The target is an XRE family transcriptional regulator from Dermacoccus. Its binding site spanned several helices and the neighbouring loops, mixing nonpolar surface with charged side chains and exposed backbone.

Target sequence: MTPIVDEPCAATAGYPQRMPRPSRPQPYALSADWPHAPSSDPAGEAARLLALNLAAAIRGRSARSVEAATGIDHTVIGKILNGKTWADLATITRLENAFDCDLWPTRSQRRNG

Starting minibinder sequence: GEGLSEDEIEDIIDELIFLLALESPEFKREAERRVKEAKSAREKLRILKEMFEEAPEEFKEEFGEFFEEYEELIEEQ

Computed backbone of the complex, before any changes:
Amino acid sequence: MTPIVDEPCAATAGYPQRMPRPSRPQPYALSADWPHAPSSDPAGEAARLLALNLAAAIRGRSARSVEAATGIDHTVIGKILNGKTWADLATITRLENAFDCDLWPTRSQRRNG
Amino acid sequence: GEGLSEDEIEDIIDELIFLLALESPEFKREAERRVKEAKSAREKLRILKEMFEEAPEEFKEEFGEFFEEYEELIEEQ
């Protein structure tokens, strides 16, 4: 008598993803009050601090001068500020080089307390 | 090129609210409250400009060029 295993055959039959992967929330959604409230998600907190540091770096500049200095379209900069996109490493690096300052927070800066 | 899309204009409005939020969380909430009843992007811009003028002088010196530039872009539509 062969035991009956009621589990579907997992080897090949379940290979396709069976449920859609949830989309990653945008950074602003990980803060209760963007950009003021800290996020409990470490990546969300890093994005929030990046946005605040970027806002400080653009103080006293026009949108046109920021675009000229960075080579980055200001709509992309605006989305980073608003937490409506996840900045990639290349973008962060270009911004830091253009403004000659650190924008991405250190691990100790992300540990708020 | 073409002019700004409605989505692009709303993104600019959201950025102006973000700039006001840098003054304080209270400025953010007030900007959101005031623009809630606005029926057009031009009306939203007028409200946000009024709030900008209420901000401390240091804040206005730091972000005035952004506000002027975005106001001009939206008014050209």

All structures and binding outcomes here were computed from models of the complex, not measured. Changes always refer to the binder. Each design was made from and compared with the baseline, the best design so far.

## Design 1

Phenylalanine 63, in helix 4 against target Arg59, was changed to tyrosine. Two residues away from the interface also changed: aspartate 7 to glutamate and alanine 38 to glycine. Predicted binding improved, making this the baseline. Tyr63 kept the packing and added hydrogen bonds to target Arg59 and the Ala55 backbone, so its hydroxyl plausibly helped.

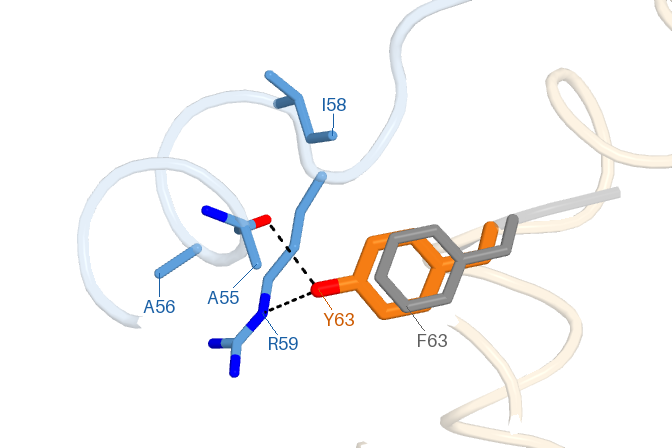
Phenylalanine 63 to tyrosine near target Ala55 and Arg59, with the old side chain gray, the new orange and target residues blue. Only one of the repeated predictions is pictured each time, with dashes for its possible hydrogen bonds; the description keeps to bonds found in a majority of the models.

## Design 2

Glutamate 62, salt-bridged to target Arg59, became aspartate. Phenylalanine 66, lying against target Ile58, Arg61, Ser62, Ala63 and Val66, became methionine. The pair was expected to enhance affinity and was carried forward. Asp62 preserved the existing contacts, while Met66 met target Ile58, Ser62, Ala63 and His74. A flexible chain may fit this patch better than a rigid ring.

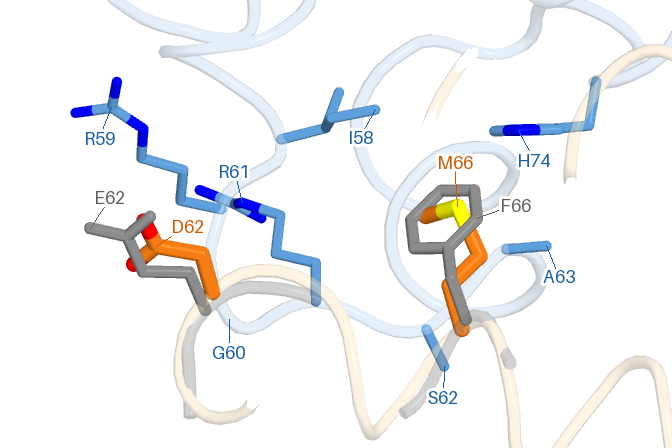
Phenylalanine 66 to methionine and glutamate 62 to aspartate, near target Ile58, Arg59 and Ala63.

## Design 3

Methionine 66 went to isoleucine, and glutamate 69, which bound target Ala63 and Arg64, to aspartate. In helix 1, aspartate 11, grazing target Thr75 and Lys79, went to tyrosine, and alanine 21, backbone-bonded to target His36, to methionine. Predicted binding fell sharply. Positions 21 and 69 kept their contacts and Tyr11 met target Thr75, but Ile66 lost target Ala63 and His74, perhaps because its branched chain had less reach.

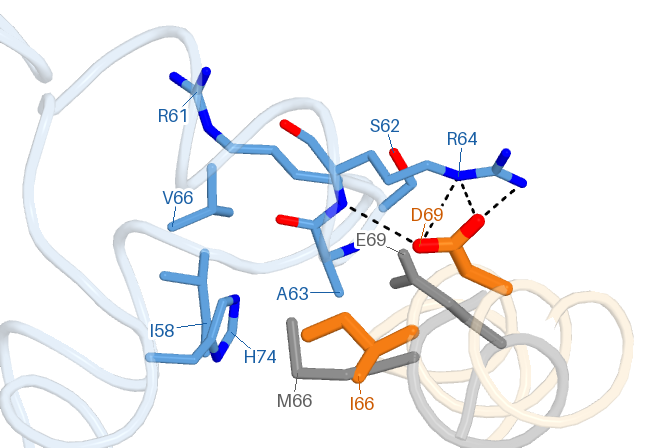
Glutamate 69 to aspartate and methionine 66 to isoleucine, near target Ile58, Ala63 and Arg64.

## Design 4

Lysine 28, in helix 2 and bonded to target Asp33 and Trp34, became histidine, and tyrosine 63, beside target Ala55 and Arg59, became lysine. Two marginal contacts changed too: aspartate 14 to serine and glutamate 65 to histidine. This was predicted to impair binding severely. No reliable bound arrangement emerged, leaving the cause uncertain, though histidine would be a poorer salt-bridge partner than lysine.

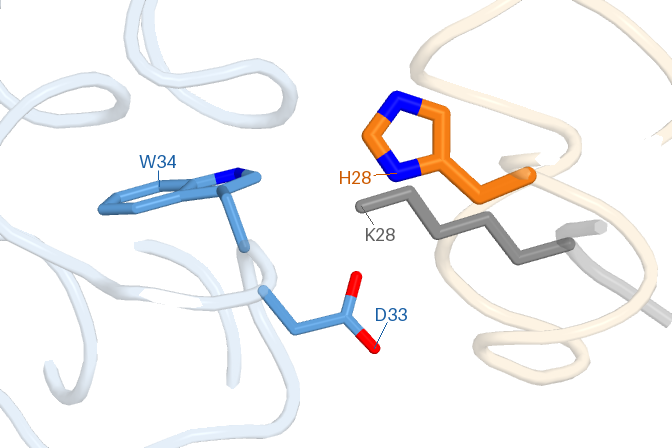
Lysine 28 to histidine, near target Asp33 and Trp34.

## Design 5

Glutamate 15, touching target Gly78 and hydrogen-bonded to His74, changed to leucine, and aspartate 11, near target Lys79, to glutamate. Glutamate 10 to lysine and proline 56 to serine altered positions without steady contacts. The design was predicted to improve binding and became the baseline. Glu11 reached target Lys79 and Leu15 lightly touched target Gly78, Leu81 and Asn82, although Lys10 sat near the like-charged target Lys84. Leucine may spare the cost of burying a charge.

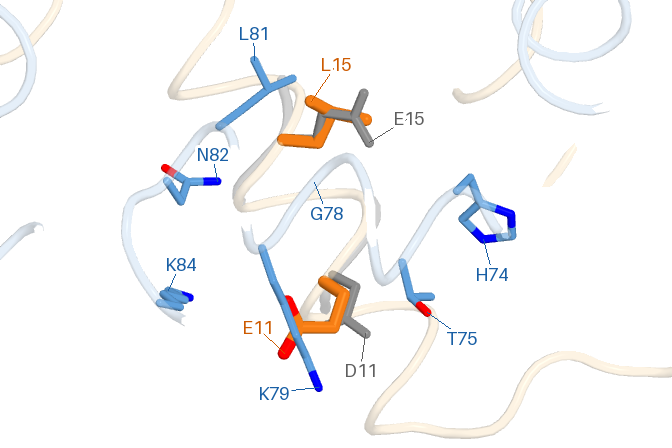
Glutamate 15 to leucine and aspartate 11 to glutamate, near target Gly78 and Lys79.

## Design 6

Aspartate 14, bonded to target Asn82 and Lys84, became proline. Leucine 15, near target Gly78, became tryptophan, and methionine 66, against target Ile58 and Ala63, became phenylalanine. These changes were expected to reduce affinity greatly. Trp15 reached a broad patch including target Ile58, Val66 and Ile77, but Pro14 lost the salt bridge. Proline may have strained helix 1, or the two rings may have crowded each other.

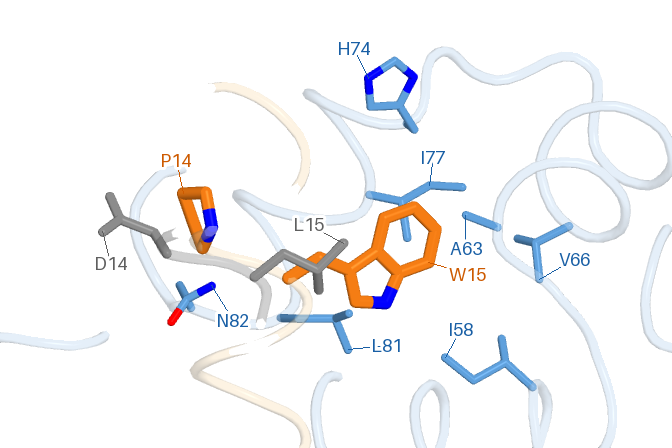
Leucine 15 to tryptophan and aspartate 14 to proline, near target Ile58, Ile77 and Asn82.

## Design 7

The changes were serine 24 to tyrosine, lysine 28 to isoleucine and tyrosine 70 to arginine. The old residues had brushed target His36, bonded to Asp33 and Trp34, and rested on Ala63 and His74, respectively. Predicted binding was much reduced. Tyr24 found no partner and Arg70 lost target His74. Ile28 could form neither of lysine's polar bonds, a likely cost.

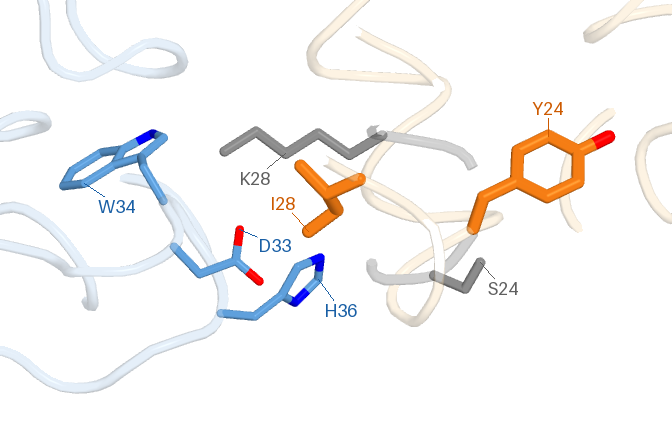
Lysine 28 to isoleucine and serine 24 to tyrosine, near target Asp33, Trp34 and His36.

## Design 8

Phenylalanine 18, nestled in helix 1 among target Trp34, Pro35, Ala55, Leu81 and Asn82, became tryptophan. Isoleucine 12, just touching target His74, became asparagine. The pair was predicted to impair binding heavily. Trp18 gained a hydrogen bond to the target Leu81 backbone but lost Ala55, and Asn12 made no steady contact. The larger ring may have fitted the pocket poorly.

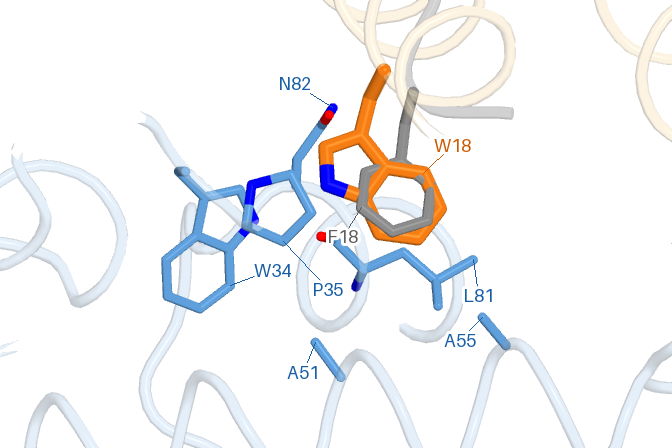
Phenylalanine 18 to tryptophan, among target Trp34, Pro35, Ala55 and Leu81.

## Design 9

Two acids were lengthened: aspartate 14 to glutamate, beside target Asn82 and Lys84, and aspartate 62 to glutamate, beside Arg59. Methionine 66, on target Ile58 and Ala63, changed to phenylalanine, and the noncontacting isoleucine 74 to leucine. Predicted binding was reduced. Both salt bridges survived and Phe66 touched more residues, but Glu14 lost the backbone bond to target Asn82. The result was consistent with design 2, whose changes it reversed.

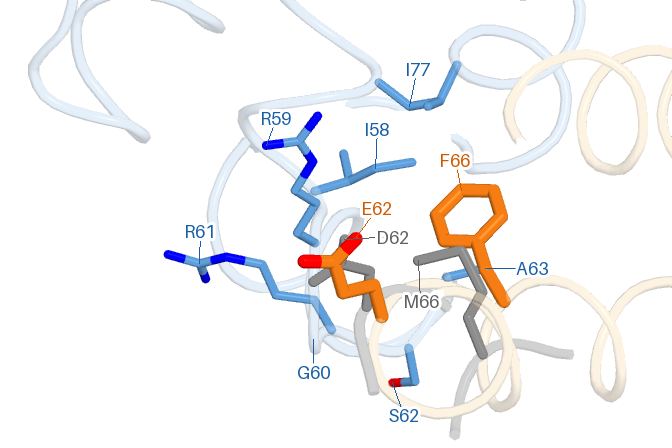
Methionine 66 to phenylalanine and aspartate 62 to glutamate, near target Ile58, Arg59 and Ala63.

## Design 10

Leucine 22, skimming target Pro35, Leu52 and Ala55, went to phenylalanine. Arginine 29, paired with target Asp33, went to isoleucine, and tyrosine 70, on target Ala63 and His74, to lysine. The set was expected to reduce affinity substantially. Phe22 pressed against target Leu52 and Ala55, Ile29 lost the salt bridge, and Lys70 hydrogen-bonded to target His74. Crowding at position 22 was one possible cause.

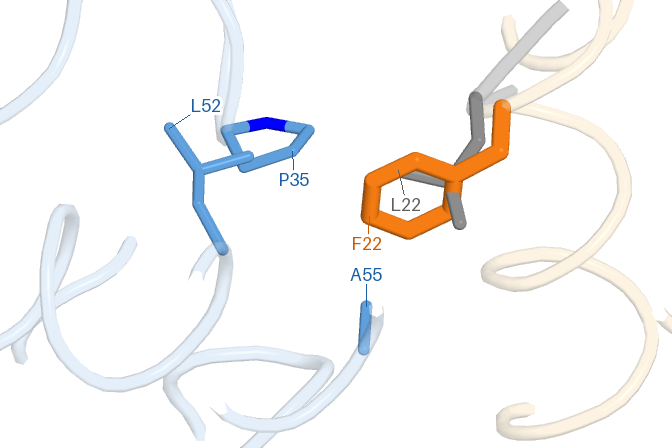
Leucine 22 to phenylalanine, near target Pro35, Leu52 and Ala55.

## Design 11

In helix 1, leucine 15, near target Gly78, became valine, and phenylalanine 18, in its pocket, became tyrosine. In helix 4, glutamate 69 became histidine and tyrosine 70 tryptophan, both having touched target Ala63. Predicted binding dropped steeply. Tyr18 retained only target Trp34 and Asn82, while His69 lost the hydrogen bonds to the target Ala63 and Arg64 backbone. Either loss could have mattered.

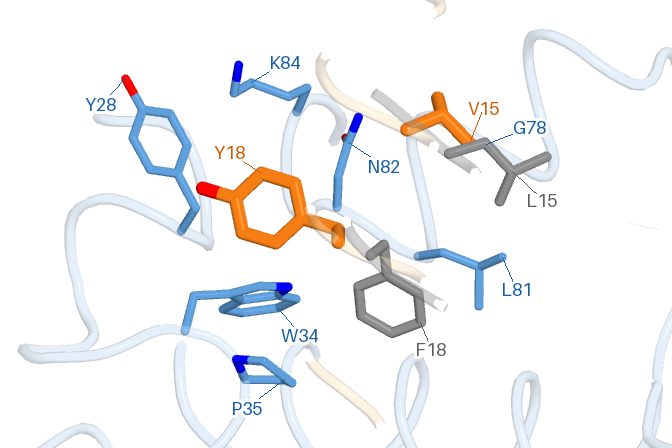
Phenylalanine 18 to tyrosine and leucine 15 to valine, near target Trp34, Gly78 and Asn82.

## Design 12

Phenylalanine 18, beside target Trp34, again became tyrosine. Around target Arg59, aspartate 62 became glutamate and tyrosine 63 became phenylalanine. This was predicted to impair binding markedly. Glu62 kept its contacts, but Tyr18 lost target Trp34, and Phe63 lost target Ala55 and Ile58. A hydroxyl may be unwelcome in the largely nonpolar pocket at 18 yet useful at 63.

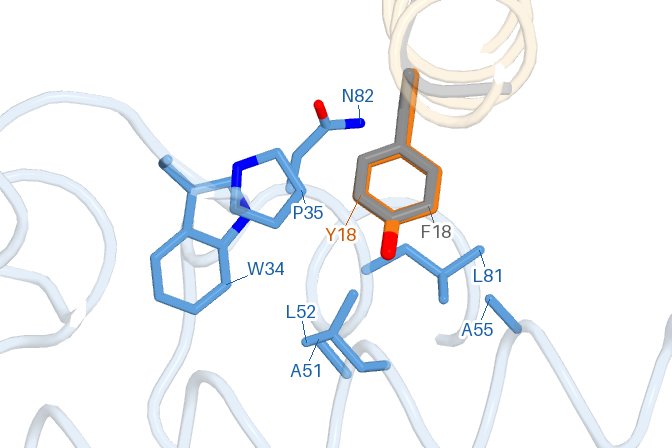
Phenylalanine 18 to tyrosine, among target Trp34, Pro35, Ala55 and Leu81.

## Design 13

Along the face meeting target Gly78 to Lys84, aspartate 14 changed to leucine, leucine 15 to alanine and phenylalanine 18 to tyrosine. Proline 25, against target His36, changed to asparagine. Predicted binding was far weaker. The complex could not be modelled with confidence, so contacts offered no explanation.

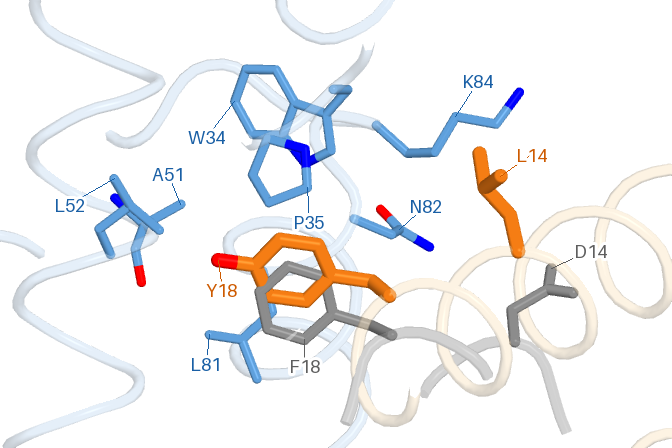
Phenylalanine 18 to tyrosine and aspartate 14 to leucine, near target Trp34, Asn82 and Lys84.

## Design 14

Lysine 10, near target Lys84, became valine. Phenylalanine 18, in its pocket, became methionine, and methionine 66, on target Ile58 and Ala63, became arginine. Together they were expected to reduce affinity considerably. The like-charge pairing disappeared and Arg66 bonded to the target Arg61 backbone, but Met18 lost target Trp34 and Ala55. Methionine probably filled the pocket less well, and Arg66 brought charge to a nonpolar patch.

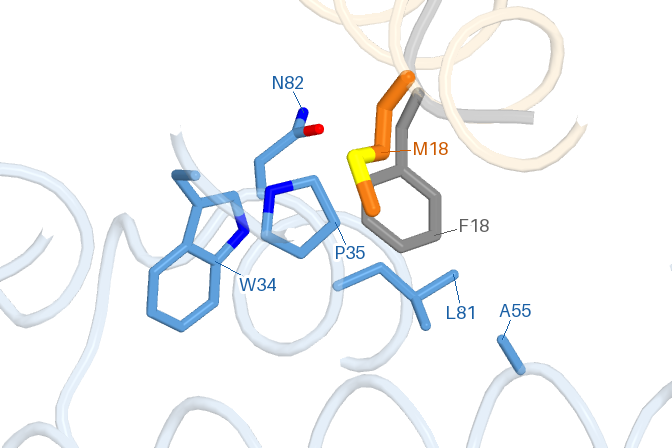
Phenylalanine 18 to methionine, among target Trp34, Pro35, Ala55 and Leu81.

## Design 15

Arginine 29 went to phenylalanine, glutamate 61 to aspartate, tyrosine 63 to histidine and tyrosine 70 to lysine. Their respective target partners had been Asp33; Gly60, faintly; Ala55, Ile58 and Arg59; and Ala63 and His74. Predicted binding was essentially unchanged, and the baseline stayed. Phe29 lost the salt bridge, and His63 and Lys70 made only light contact. A new salt bridge from binder Glu11 to target Lys79 may have compensated. This tolerance also pointed toward Phe22 as the difficulty in design 10.

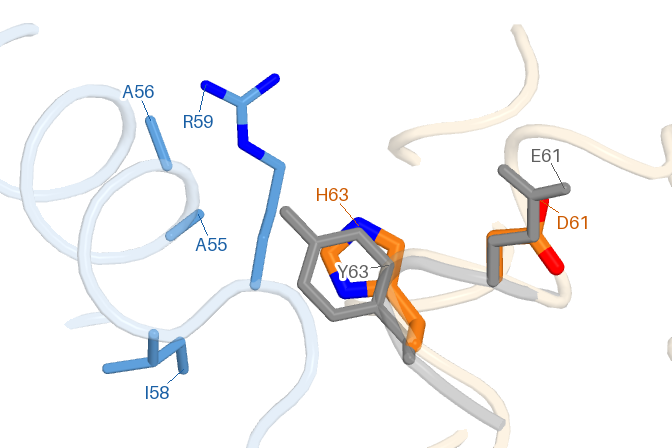
Tyrosine 63 to histidine and glutamate 61 to aspartate, near target Ala55 and Arg59.

## Design 16

Tyrosine 70, on target Ala63 and His74, became leucine. Three noncontacting residues also changed: glycine 1 to serine, lysine 36 to alanine and phenylalanine 59 to leucine. Predicted binding improved, and all four were kept. Leu70 retained target His74, binder Glu11 salt-bridged to target Lys79, and binder Lys10 no longer lay near target Lys84. Better charge pairing may have helped, though no single change could be credited.

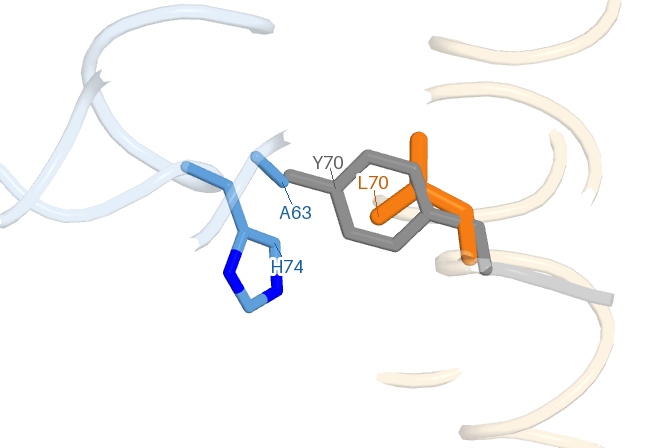
Tyrosine 70 to leucine, near target Ala63 and His74.

## What the predictions favored

Design 16 was the best overall, combining the changes from designs 1, 2, 5 and 16. It had a confidently modelled interface and was predicted to bind far better than the starting design.

Final sequence: SEGLSEEEIKEIIDLLIFLLALESPEFKREAERRVAEGKSAREKLRILKEMFEEASEELKEDYGEMFEELEELIEEQ

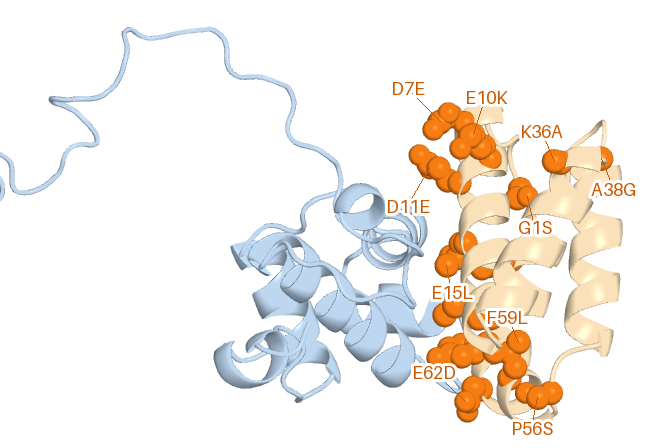
The final complex, with the target pale blue, the binder pale orange and side chains differing from the start as orange spheres.

Since changes came in groups, preferences at single positions remained inferences. The predictions favored binder Phe18 in the pocket formed by target Pro35, Ala55, Leu81 and Asn82; every design replacing it fared far worse. They also favored flexible Met66 against target Ile58 and Ala63, and moderately sized nonpolar leucines at binder positions 15, 22 and 70.

Around this core, the preferred binder residues matched the target's charges and exposed backbone: Lys28 for target Asp33 and Trp34, Glu11 for Lys79, Asp14 for Asn82, Asp62 for Arg59, and Glu69 for Ala63 and Arg64. Binder Tyr63 offered a useful hydrogen bond to target Ala55, though histidine was tolerated there, and binder Arg29 appeared dispensable.

The predictions argued against replacing binder Phe18 or Lys28, putting proline at 14, adding bulky rings at 15, 22 or 66, and placing a branched or charged side chain at 66.